Mutations in an antibody Fv against a bacterial DUF433 protein

The starting design is an antibody Fv of 230 residues, modelled against a bacterial DUF433 domain-containing protein. All structures and binding effects here are computed, and none has been tested by experiment.

Target: MPKALKNYISYNPSILSGNATVSGTRIPVDRVFSLVKQGYSTSSLEEEFPHVEPKKIQNLIAYLMRAGLDAYETSRKIQVTS

Starting design: VH: EVKLEESGGGLVQPGGSMKLSCVASGFTVNEYYMNWVRQSPEKGLEWVAEIYLWGGKVGTHYAESVKGRFTISRDDSKSSVYLQMNNLRPEDTGIYYCTREGEGTPAYWGQGTLVTVSA VL: DIVLTQSPASLAVSLGQRATISCRASESVKLFFDSFMNWFQQKPGQPPKLLIYSADNLESGVPARFSGSGSGTDFSLNIHPMEEDDIAMYFCQQSLEYPVTFGGGTKLEIK

Predicted structure:
Amino acid sequence: MPKALKNYISYNPSILSGNATVSGTRIPVDRVFSLVKQGYSTSSLEEEFPHVEPKKIQNLIAYLMRAGLDAYETSRKIQVTS
Amino acid sequence: EVKLEESGGGLVQPGGSMKLSCVASGFTVNEYYMNWVRQSPEKGLEWVAEIYLWGGKVGTHYAESVKGRFTISRDDSKSSVYLQMNNLRPEDTGIYYCTREGEGTPAYWGQGTLVTVSA
Amino acid sequence: DIVLTQSPASLAVSLGQRATISCRASESVKLFFDSFMNWFQQKPGQPPKLLIYSADNLESGVPARFSGSGSGTDFSLNIHPMEEDDIAMYFCQQSLEYPVTFGGGTKLEIK
């Protein structure tokens, strides 16, 4: 995992008992992921979290896409190589 | 006010050991990524080690040149970060800075403590 | 490891003119919409001081005559207009991947 990926999610003991938040905010990562699963677009997420810079929402969505692509690539690689 | 104060540097012979301390004030140490960075005329600025909290667990990373010889640690009750340096070499000579990194940005540096490894 | 190559190693600039310092990374330091390249100033007897973060963001309290540009592998620090207070060493630093690496530095002087 690149060092820089840690910049998008925070585990701060003083915030939500140390649960994962969007870095620099008190927003639970799980809440954002739940809204994405319900079909929220990036713009709808920005409207839901109007106090958060749009760039932070965009970077979190890119993080999710990277994680999903990595999972897909691992699954495909296992099928091909084993 | 954020403040970092390093101590523990000095003269040591090759093969010796030394423990550096960094006392932090104005923030909670376990909320940030803490680093040691050293500087020498020969090698310039060189990152040494990092300690952080990720998912409730302590994580560390080391430069390859110090791996197995140096140990970074933290004492949250004393607002302190430490660097235990063993089997020191002349190449480890330099000014050692403690830094606080937030969101990939090491904006806060201490004044540094000089470590000299010489016969 | 990502190697950062600064140029020039030494630069002399007349007061009021533009100073440009370059930093080239051996691999891209971009992740998503961010480039993880920082710029530091260091004066004798002092620790490095952050000037620019994420390629082009000015750190709070840093004069507007400092600016950064670039993305991916090629980055520049600009100082315009050059002032006496800007005589220092300048370093680039990437924080994309471990190990964190620094450029070799550029000495900036008044011509």

Numbering runs sequentially along each chain rather than by an antibody scheme. Binder residues are labelled heavy-chain or light-chain, and all others belong to the target.

The Fv sits across the target's N-terminal helix, the loop after it and a later helix. Heavy-chain Glu50 and Glu101 form salt bridges with target Lys3, while heavy-chain Tyr33, Tyr52 and Trp54 gather around Lys6. CDR-H3 reaches Asn7, Ser23 and Lys56. On the light-chain side, CDR-L3 lies against Lys3 and Ala4, and CDR-L1 spans both helices, from Ala4, Leu5 and Tyr8 to the stretch between Lys55 and Arg66. Each variant is compared with the parent, the best design up to that point.

1. With methionine in place of light-chain Leu96, the variant is predicted to bind the target better than the parent. The leucine, in CDR-L3, forms backbone-to-backbone hydrogen bonds with target Lys3 and Ala4. Methionine preserves them and also rests against Pro2. Its longer, unbranched side chain probably reaches a nonpolar surface that leucine misses. The mutation is carried forward.

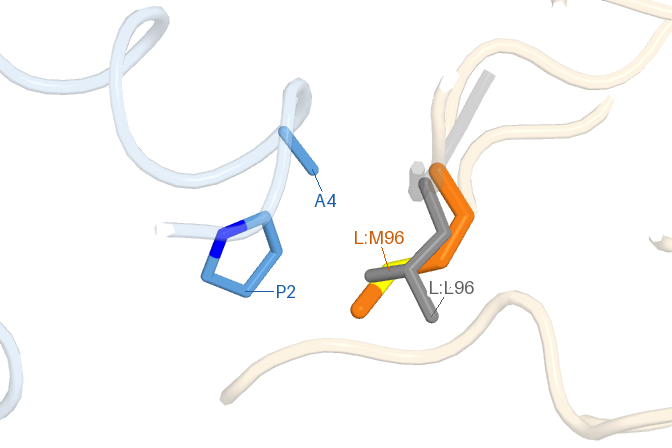
Methionine in place of light-chain Leu96 near target Pro2 and Ala4, with the old side chain gray, the new one orange and target residues blue. Each close-up shows one of several predicted models, with close polar atoms joined by dashes; a bond that most other predictions lack is treated as absent in the text.

2. The variant with isoleucine in place of heavy-chain Tyr52 is set against the parent, and its computed binding is about the same. The CDR-H2 tyrosine lies along target Lys6, whereas isoleucine only grazes it. Heavy-chain Tyr33 meanwhile gains a hydrogen bond to the Lys6 backbone. Either that compensates, or the ring at position 52 contributes little. The parent keeps its tyrosine.

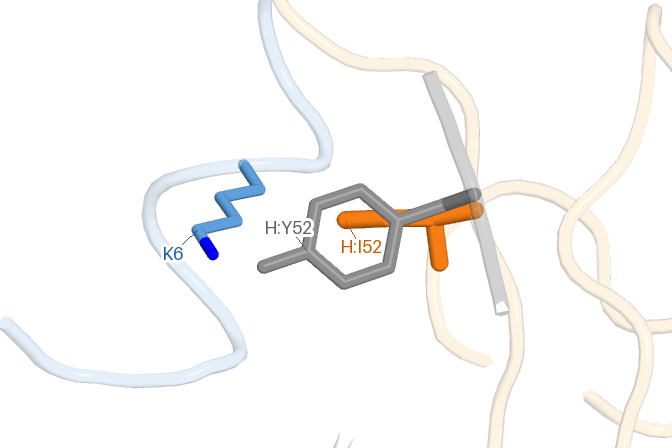
Isoleucine in place of heavy-chain Tyr52, beside target Lys6.

3. The binder bearing serine in place of light-chain Asp34 is expected to engage the target far less tightly than the parent does. This CDR-L1 aspartate ties the target's helices together, hydrogen-bonding to Tyr8 and Asn59 and forming a salt bridge with Lys55. Serine retains only the bond to Asn59. Nearby, light-chain Leu31 loses its backbone hydrogen bond to Tyr8, and light-chain Phe32 loses contact with Tyr8 while gaining Asn59. A short, neutral side chain apparently cannot sustain this network, so aspartate stays.

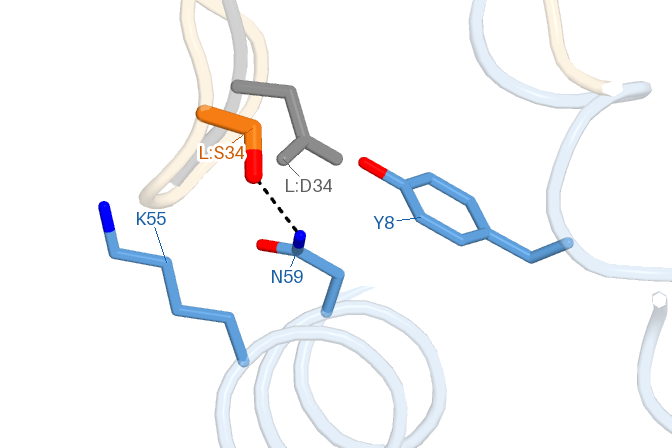
Serine in place of light-chain Asp34, with target Tyr8, Lys55 and Asn59.

4. Asparagine in place of light-chain Asp34 is a drop, with far worse predicted binding. Asparagine is nearly the same size as aspartate, yet it makes only marginal contact with target Tyr8, Lys55 and Asn59. The amide has no charge and exchanges an acceptor oxygen for a donor group. Taken with the serine result, this suggests that the site needs the carboxylate itself.

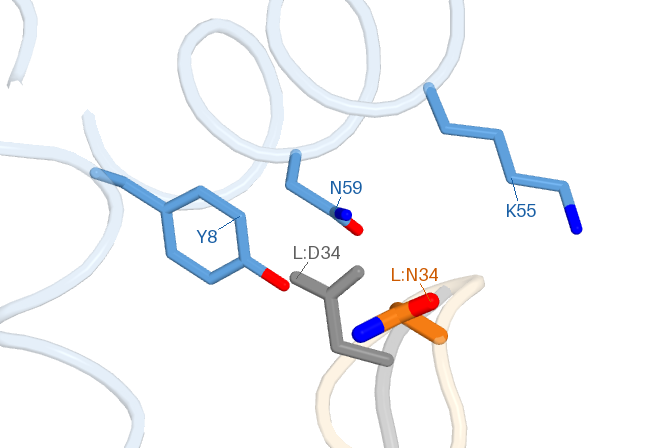
Asparagine in place of light-chain Asp34, with target Tyr8, Lys55 and Asn59.

5. With lysine in place of heavy-chain Glu103, the prediction is for worse binding than the parent's. The CDR-H3 glutamate hydrogen-bonds to target Ser23 and pairs with Lys56. Lysine does neither and merely brushes Asn7. Reversing the charge removes an attraction and probably adds repulsion from Lys56. Glutamate is retained.

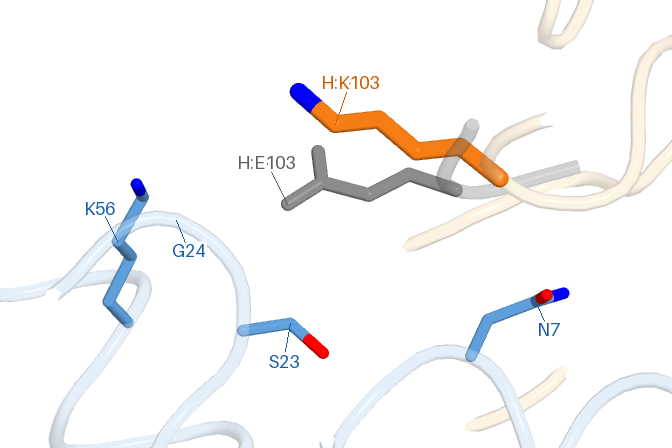
Lysine in place of heavy-chain Glu103, with target Asn7, Ser23, Gly24 and Lys56.

6. When the variant with leucine in place of heavy-chain Gly104 is compared with the parent, its modelled binding is inferior. The glycine's backbone hydrogen-bonds to target Asn7. Leucine gives up that bond and packs against Ala4 and Asn7, while light-chain Ser95 gains contact with Lys3 and heavy-chain Trp54 with Ile9. The extra packing does not pay, perhaps because CDR-H3 needs glycine's small size or flexibility to bring its backbone close. Glycine stays.

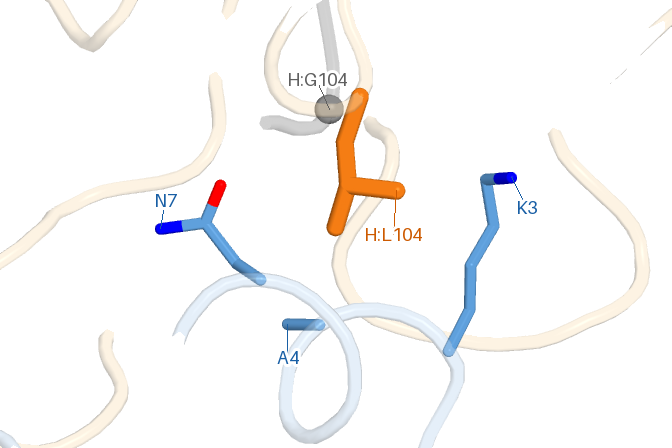
Leucine in place of heavy-chain Gly104, with target Lys3, Ala4 and Asn7.

7. The binder carrying tyrosine in place of heavy-chain Glu50 is predicted to hold the target far less tightly than the parent does. The CDR-H2 glutamate forms a salt bridge with target Lys3. The variant's position on the target is too uncertain for new contacts to be described. Loss of the charge and crowding by the ring are both plausible causes. The mutation is discarded.

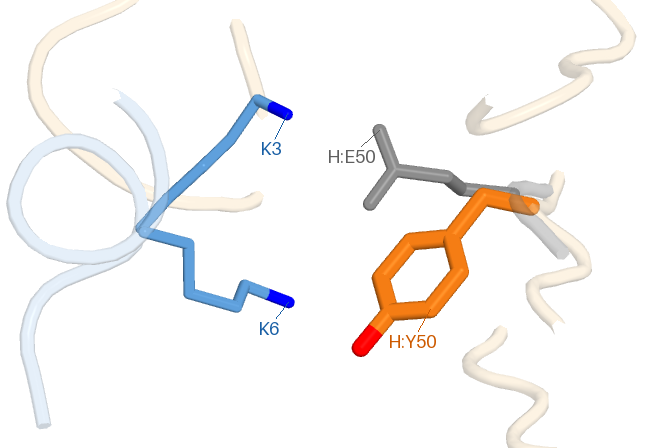
Tyrosine in place of heavy-chain Glu50, with the variant laid onto the parent's pose beside target Lys3 and Lys6.

8. Histidine in place of light-chain Phe36 is a keeper, predicted to bind the target better. The CDR-L1 phenylalanine packs against target Ala4, Asn7 and Tyr8. Histidine gives up the Asn7 contact, holds the others and adds a hydrogen bond to Tyr8. The backbone of heavy-chain Glu103 also gains a bond to Asn7, and heavy-chain Trp54 meets Ile9. A ring that can both pack and hydrogen-bond seems to suit this partly polar patch. The parent now carries light-chain Met96 and His36.

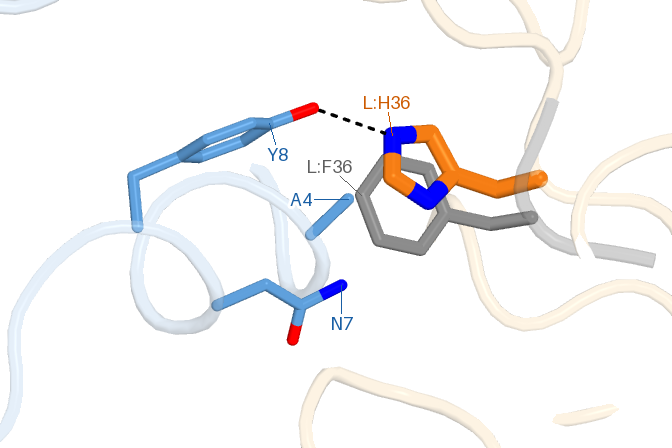
Histidine in place of light-chain Phe36, with target Ala4, Asn7 and Tyr8.

9. With methionine in place of light-chain Phe32, the variant is computed to bind far worse than the parent. The CDR-L1 phenylalanine nestles between the target's helices, against Leu5, Tyr8, Ala62, Tyr63 and Arg66. Methionine keeps only Ala62, and neighbouring light-chain Phe33 loses the backbone hydrogen bonds it makes to Lys55 and Asn59 in the parent. A new bond from heavy-chain Tyr52 to Lys6 does not make up the loss. The broad, rigid ring probably both fills the hollow and steadies the loop, and it is kept.

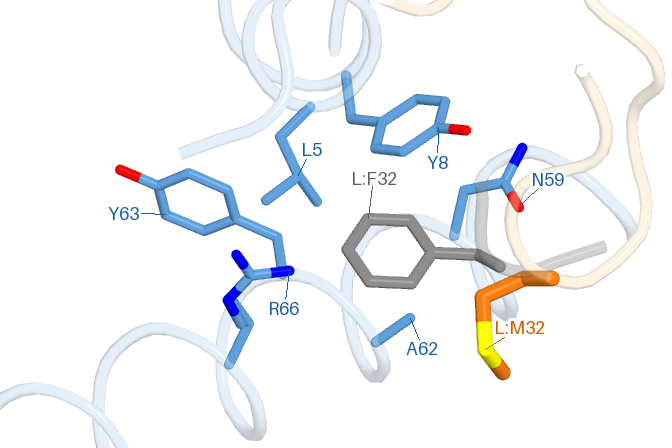
Methionine in place of light-chain Phe32, with target Leu5, Tyr8, Asn59, Ala62, Tyr63 and Arg66.

10. The variant with tyrosine in place of light-chain Phe33 is set against the parent, and their predicted binding is much the same. Both residues pack on target Gln58 and Asn59 and make backbone hydrogen bonds to Lys55 and Asn59. Tyrosine adds packing on Lys55, and light-chain Tyr98 gains a hydrogen bond to Lys6, without a clear benefit. The added hydroxyl finds no target partner and appears simply to be tolerated. Phenylalanine remains.

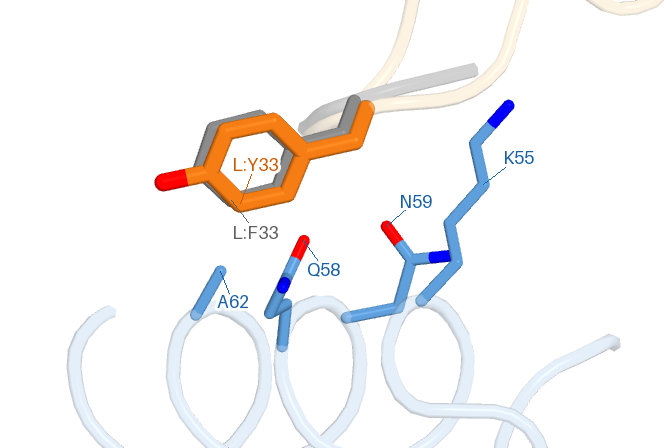
Tyrosine in place of light-chain Phe33, with target Lys55, Gln58, Asn59 and Ala62.

11. The binder bearing tryptophan in place of light-chain Leu31 engages the target less tightly than the parent does in the prediction. This CDR-L1 leucine packs on target Ala4, Leu5 and Tyr8, and its backbone bonds to Tyr8. Tryptophan extends the packing to Asn59 and Tyr63 but loses that bond. Light-chain Phe32 also loses Leu5 and Tyr8, and heavy-chain Glu103 its backbone bond to Asn7, although heavy-chain Tyr33 and Tyr52 gain bonds to Lys6. The indole probably takes space that the neighbouring phenylalanine uses better. Leucine stays.

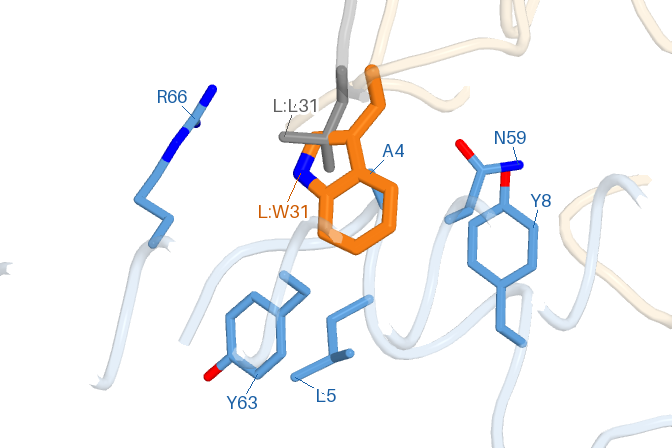
Tryptophan in place of light-chain Leu31, with target Ala4, Leu5, Tyr8, Asn59, Tyr63 and Arg66.

12. Aspartate in place of light-chain Tyr98 is one to drop, with far worse computed binding. The CDR-L3 tyrosine packs against target Lys3. Aspartate still touches that lysine but forms no salt bridge. On the heavy-chain side, Tyr52 loses contact with Lys6, Trp54 with Ile9, and Glu103 its backbone bond to Asn7. With heavy-chain Glu50 and Glu101 already paired to Lys3, another acid may crowd like charges together while removing the ring that covers the lysine.

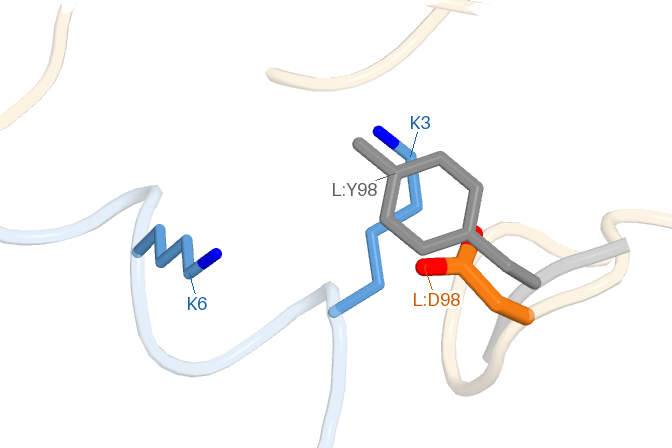
Aspartate in place of light-chain Tyr98, with target Lys3 and Lys6.

13. With aspartate in place of heavy-chain Glu101, the variant is predicted to bind about as well as the parent. The shorter acid in CDR-H3 keeps the salt bridge with target Lys3, though heavy-chain Glu31 loses a hydrogen bond to Asn12. The flexible lysine can presumably accommodate either length. The parent keeps glutamate.

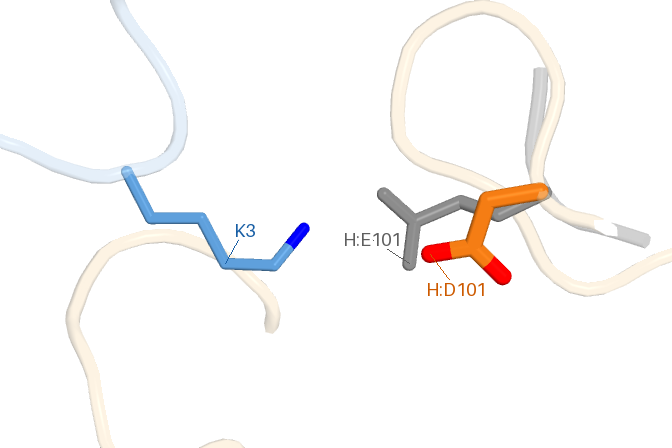
Aspartate in place of heavy-chain Glu101, beside target Lys3.

14. The variant with phenylalanine in place of heavy-chain Tyr33 is weighed against the parent, and its predicted binding is superior. Either ring packs on target Lys6 from CDR-H1. Elsewhere, light-chain Asp34 gains packing on Tyr8, and heavy-chain Trp54 loses packing on Ile9. These contacts do not clearly explain the gain. One possibility is that the hydroxyl, which has no target partner in the parent, is costly to shield from water. The mutation joins the parent.

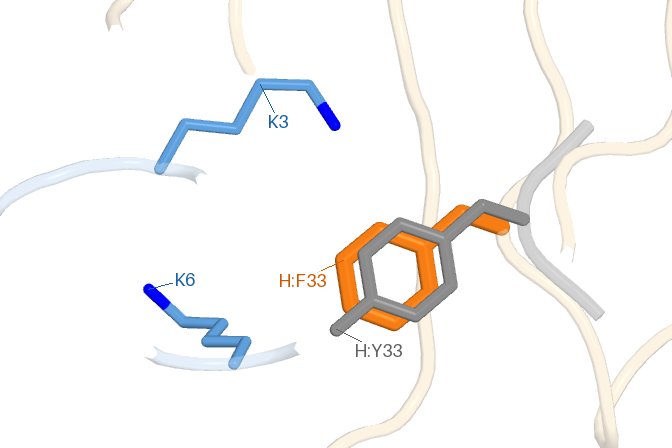
Phenylalanine in place of heavy-chain Tyr33, with target Lys3 and Lys6.

15. The binder with phenylalanine in place of heavy-chain Gly55 is expected to grip the target less tightly than the parent does. The CDR-H2 glycine scarcely reaches target Tyr11, while phenylalanine packs on Ile9, Tyr11 and Ala20. However, adjacent heavy-chain Trp54 trades its hydrogen bonds to the backbone of Lys6 and Ile9 for packing on Ile9. Heavy-chain Glu103 gains a bond to the Gly24 backbone, and light-chain Phe33 loses packing on Lys55. The new ring likely shifts the tryptophan from a better position, and glycine is retained.

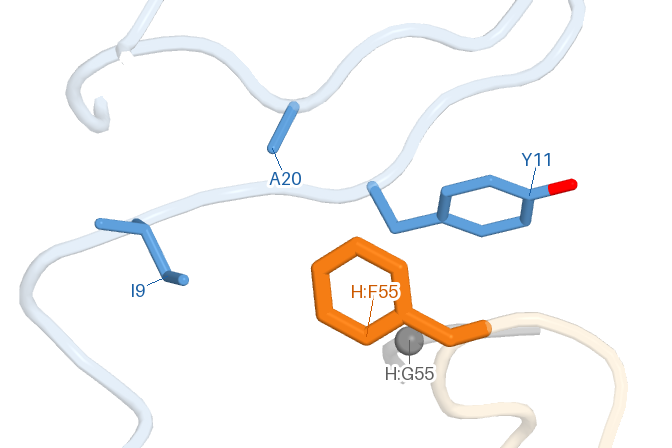
Phenylalanine in place of heavy-chain Gly55, with target Ile9, Tyr11 and Ala20.

16. Aspartate in place of light-chain Phe33 is a drop, modelled to bind the target far worse. In the parent, phenylalanine lies along target Lys55, Gln58 and Asn59, with backbone hydrogen bonds to Lys55 and Asn59. Aspartate keeps only faint contact with Lys55 and forms no salt bridge. Light-chain Asp34 also loses packing on Tyr8, and heavy-chain Glu31 its bond to Asn12. Since tyrosine is tolerated here, an aromatic ring seems to be what seats this part of CDR-L1 on the helix.

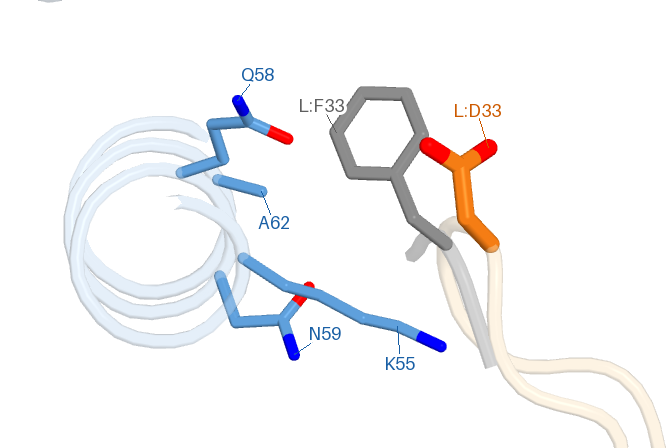
Aspartate in place of light-chain Phe33, with target Lys55, Gln58, Asn59 and Ala62.

The best design overall is variant 14, which combines light-chain Met96, light-chain His36 and heavy-chain Phe33. It is predicted to bind far better than the starting design, and its interface is modelled with confidence.

Final design: VH: EVKLEESGGGLVQPGGSMKLSCVASGFTVNEYFMNWVRQSPEKGLEWVAEIYLWGGKVGTHYAESVKGRFTISRDDSKSSVYLQMNNLRPEDTGIYYCTREGEGTPAYWGQGTLVTVSA VL: DIVLTQSPASLAVSLGQRATISCRASESVKLFFDSHMNWFQQKPGQPPKLLIYSADNLESGVPARFSGSGSGTDFSLNIHPMEEDDIAMYFCQQSMEYPVTFGGGTKLEIK

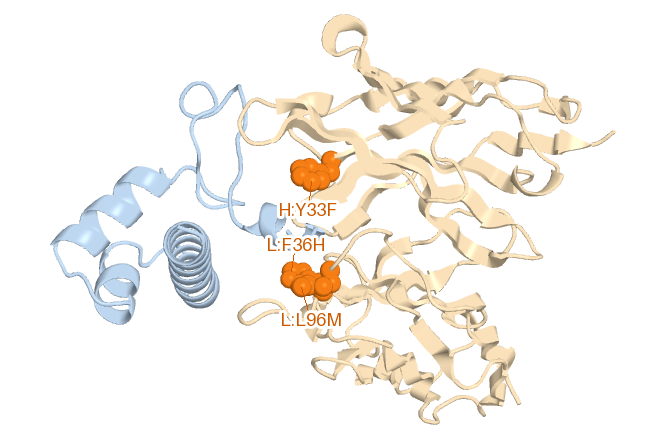
The final complex, with the target pale blue, the binder pale orange and the side chains that differ from the start as orange spheres.

The predictions favor a binder whose CDR-L1 fits closely across both target helices. That means moderate bulk at light-chain 31, phenylalanine in the hollow at 32, an aromatic ring at 33 and aspartate at 34 for target Tyr8, Lys55 and Asn59. Histidine suits light-chain 36, hydrogen-bonding to both Asn7 and Tyr8 in the final model, and methionine at light-chain 96 reaches Pro2.

Around the target's lysines, the predictions favor both acids and rings. Target Lys3 is best met by glutamate at heavy-chain 50, either acid at heavy-chain 101 and tyrosine at light-chain 98. Lys56 pairs with heavy-chain Glu103. Beside Lys6, phenylalanine is preferred to tyrosine at heavy-chain 33, while heavy-chain 52 also accepts isoleucine.

The predictions disfavor removing or reversing the paired negative charges, and replacing a packing ring with an acid just because a lysine is near. They also disfavor added bulk at light-chain 31 or at the heavy-chain glycines 55 and 104, where new packing comes at the expense of hydrogen bonds involving the backbone.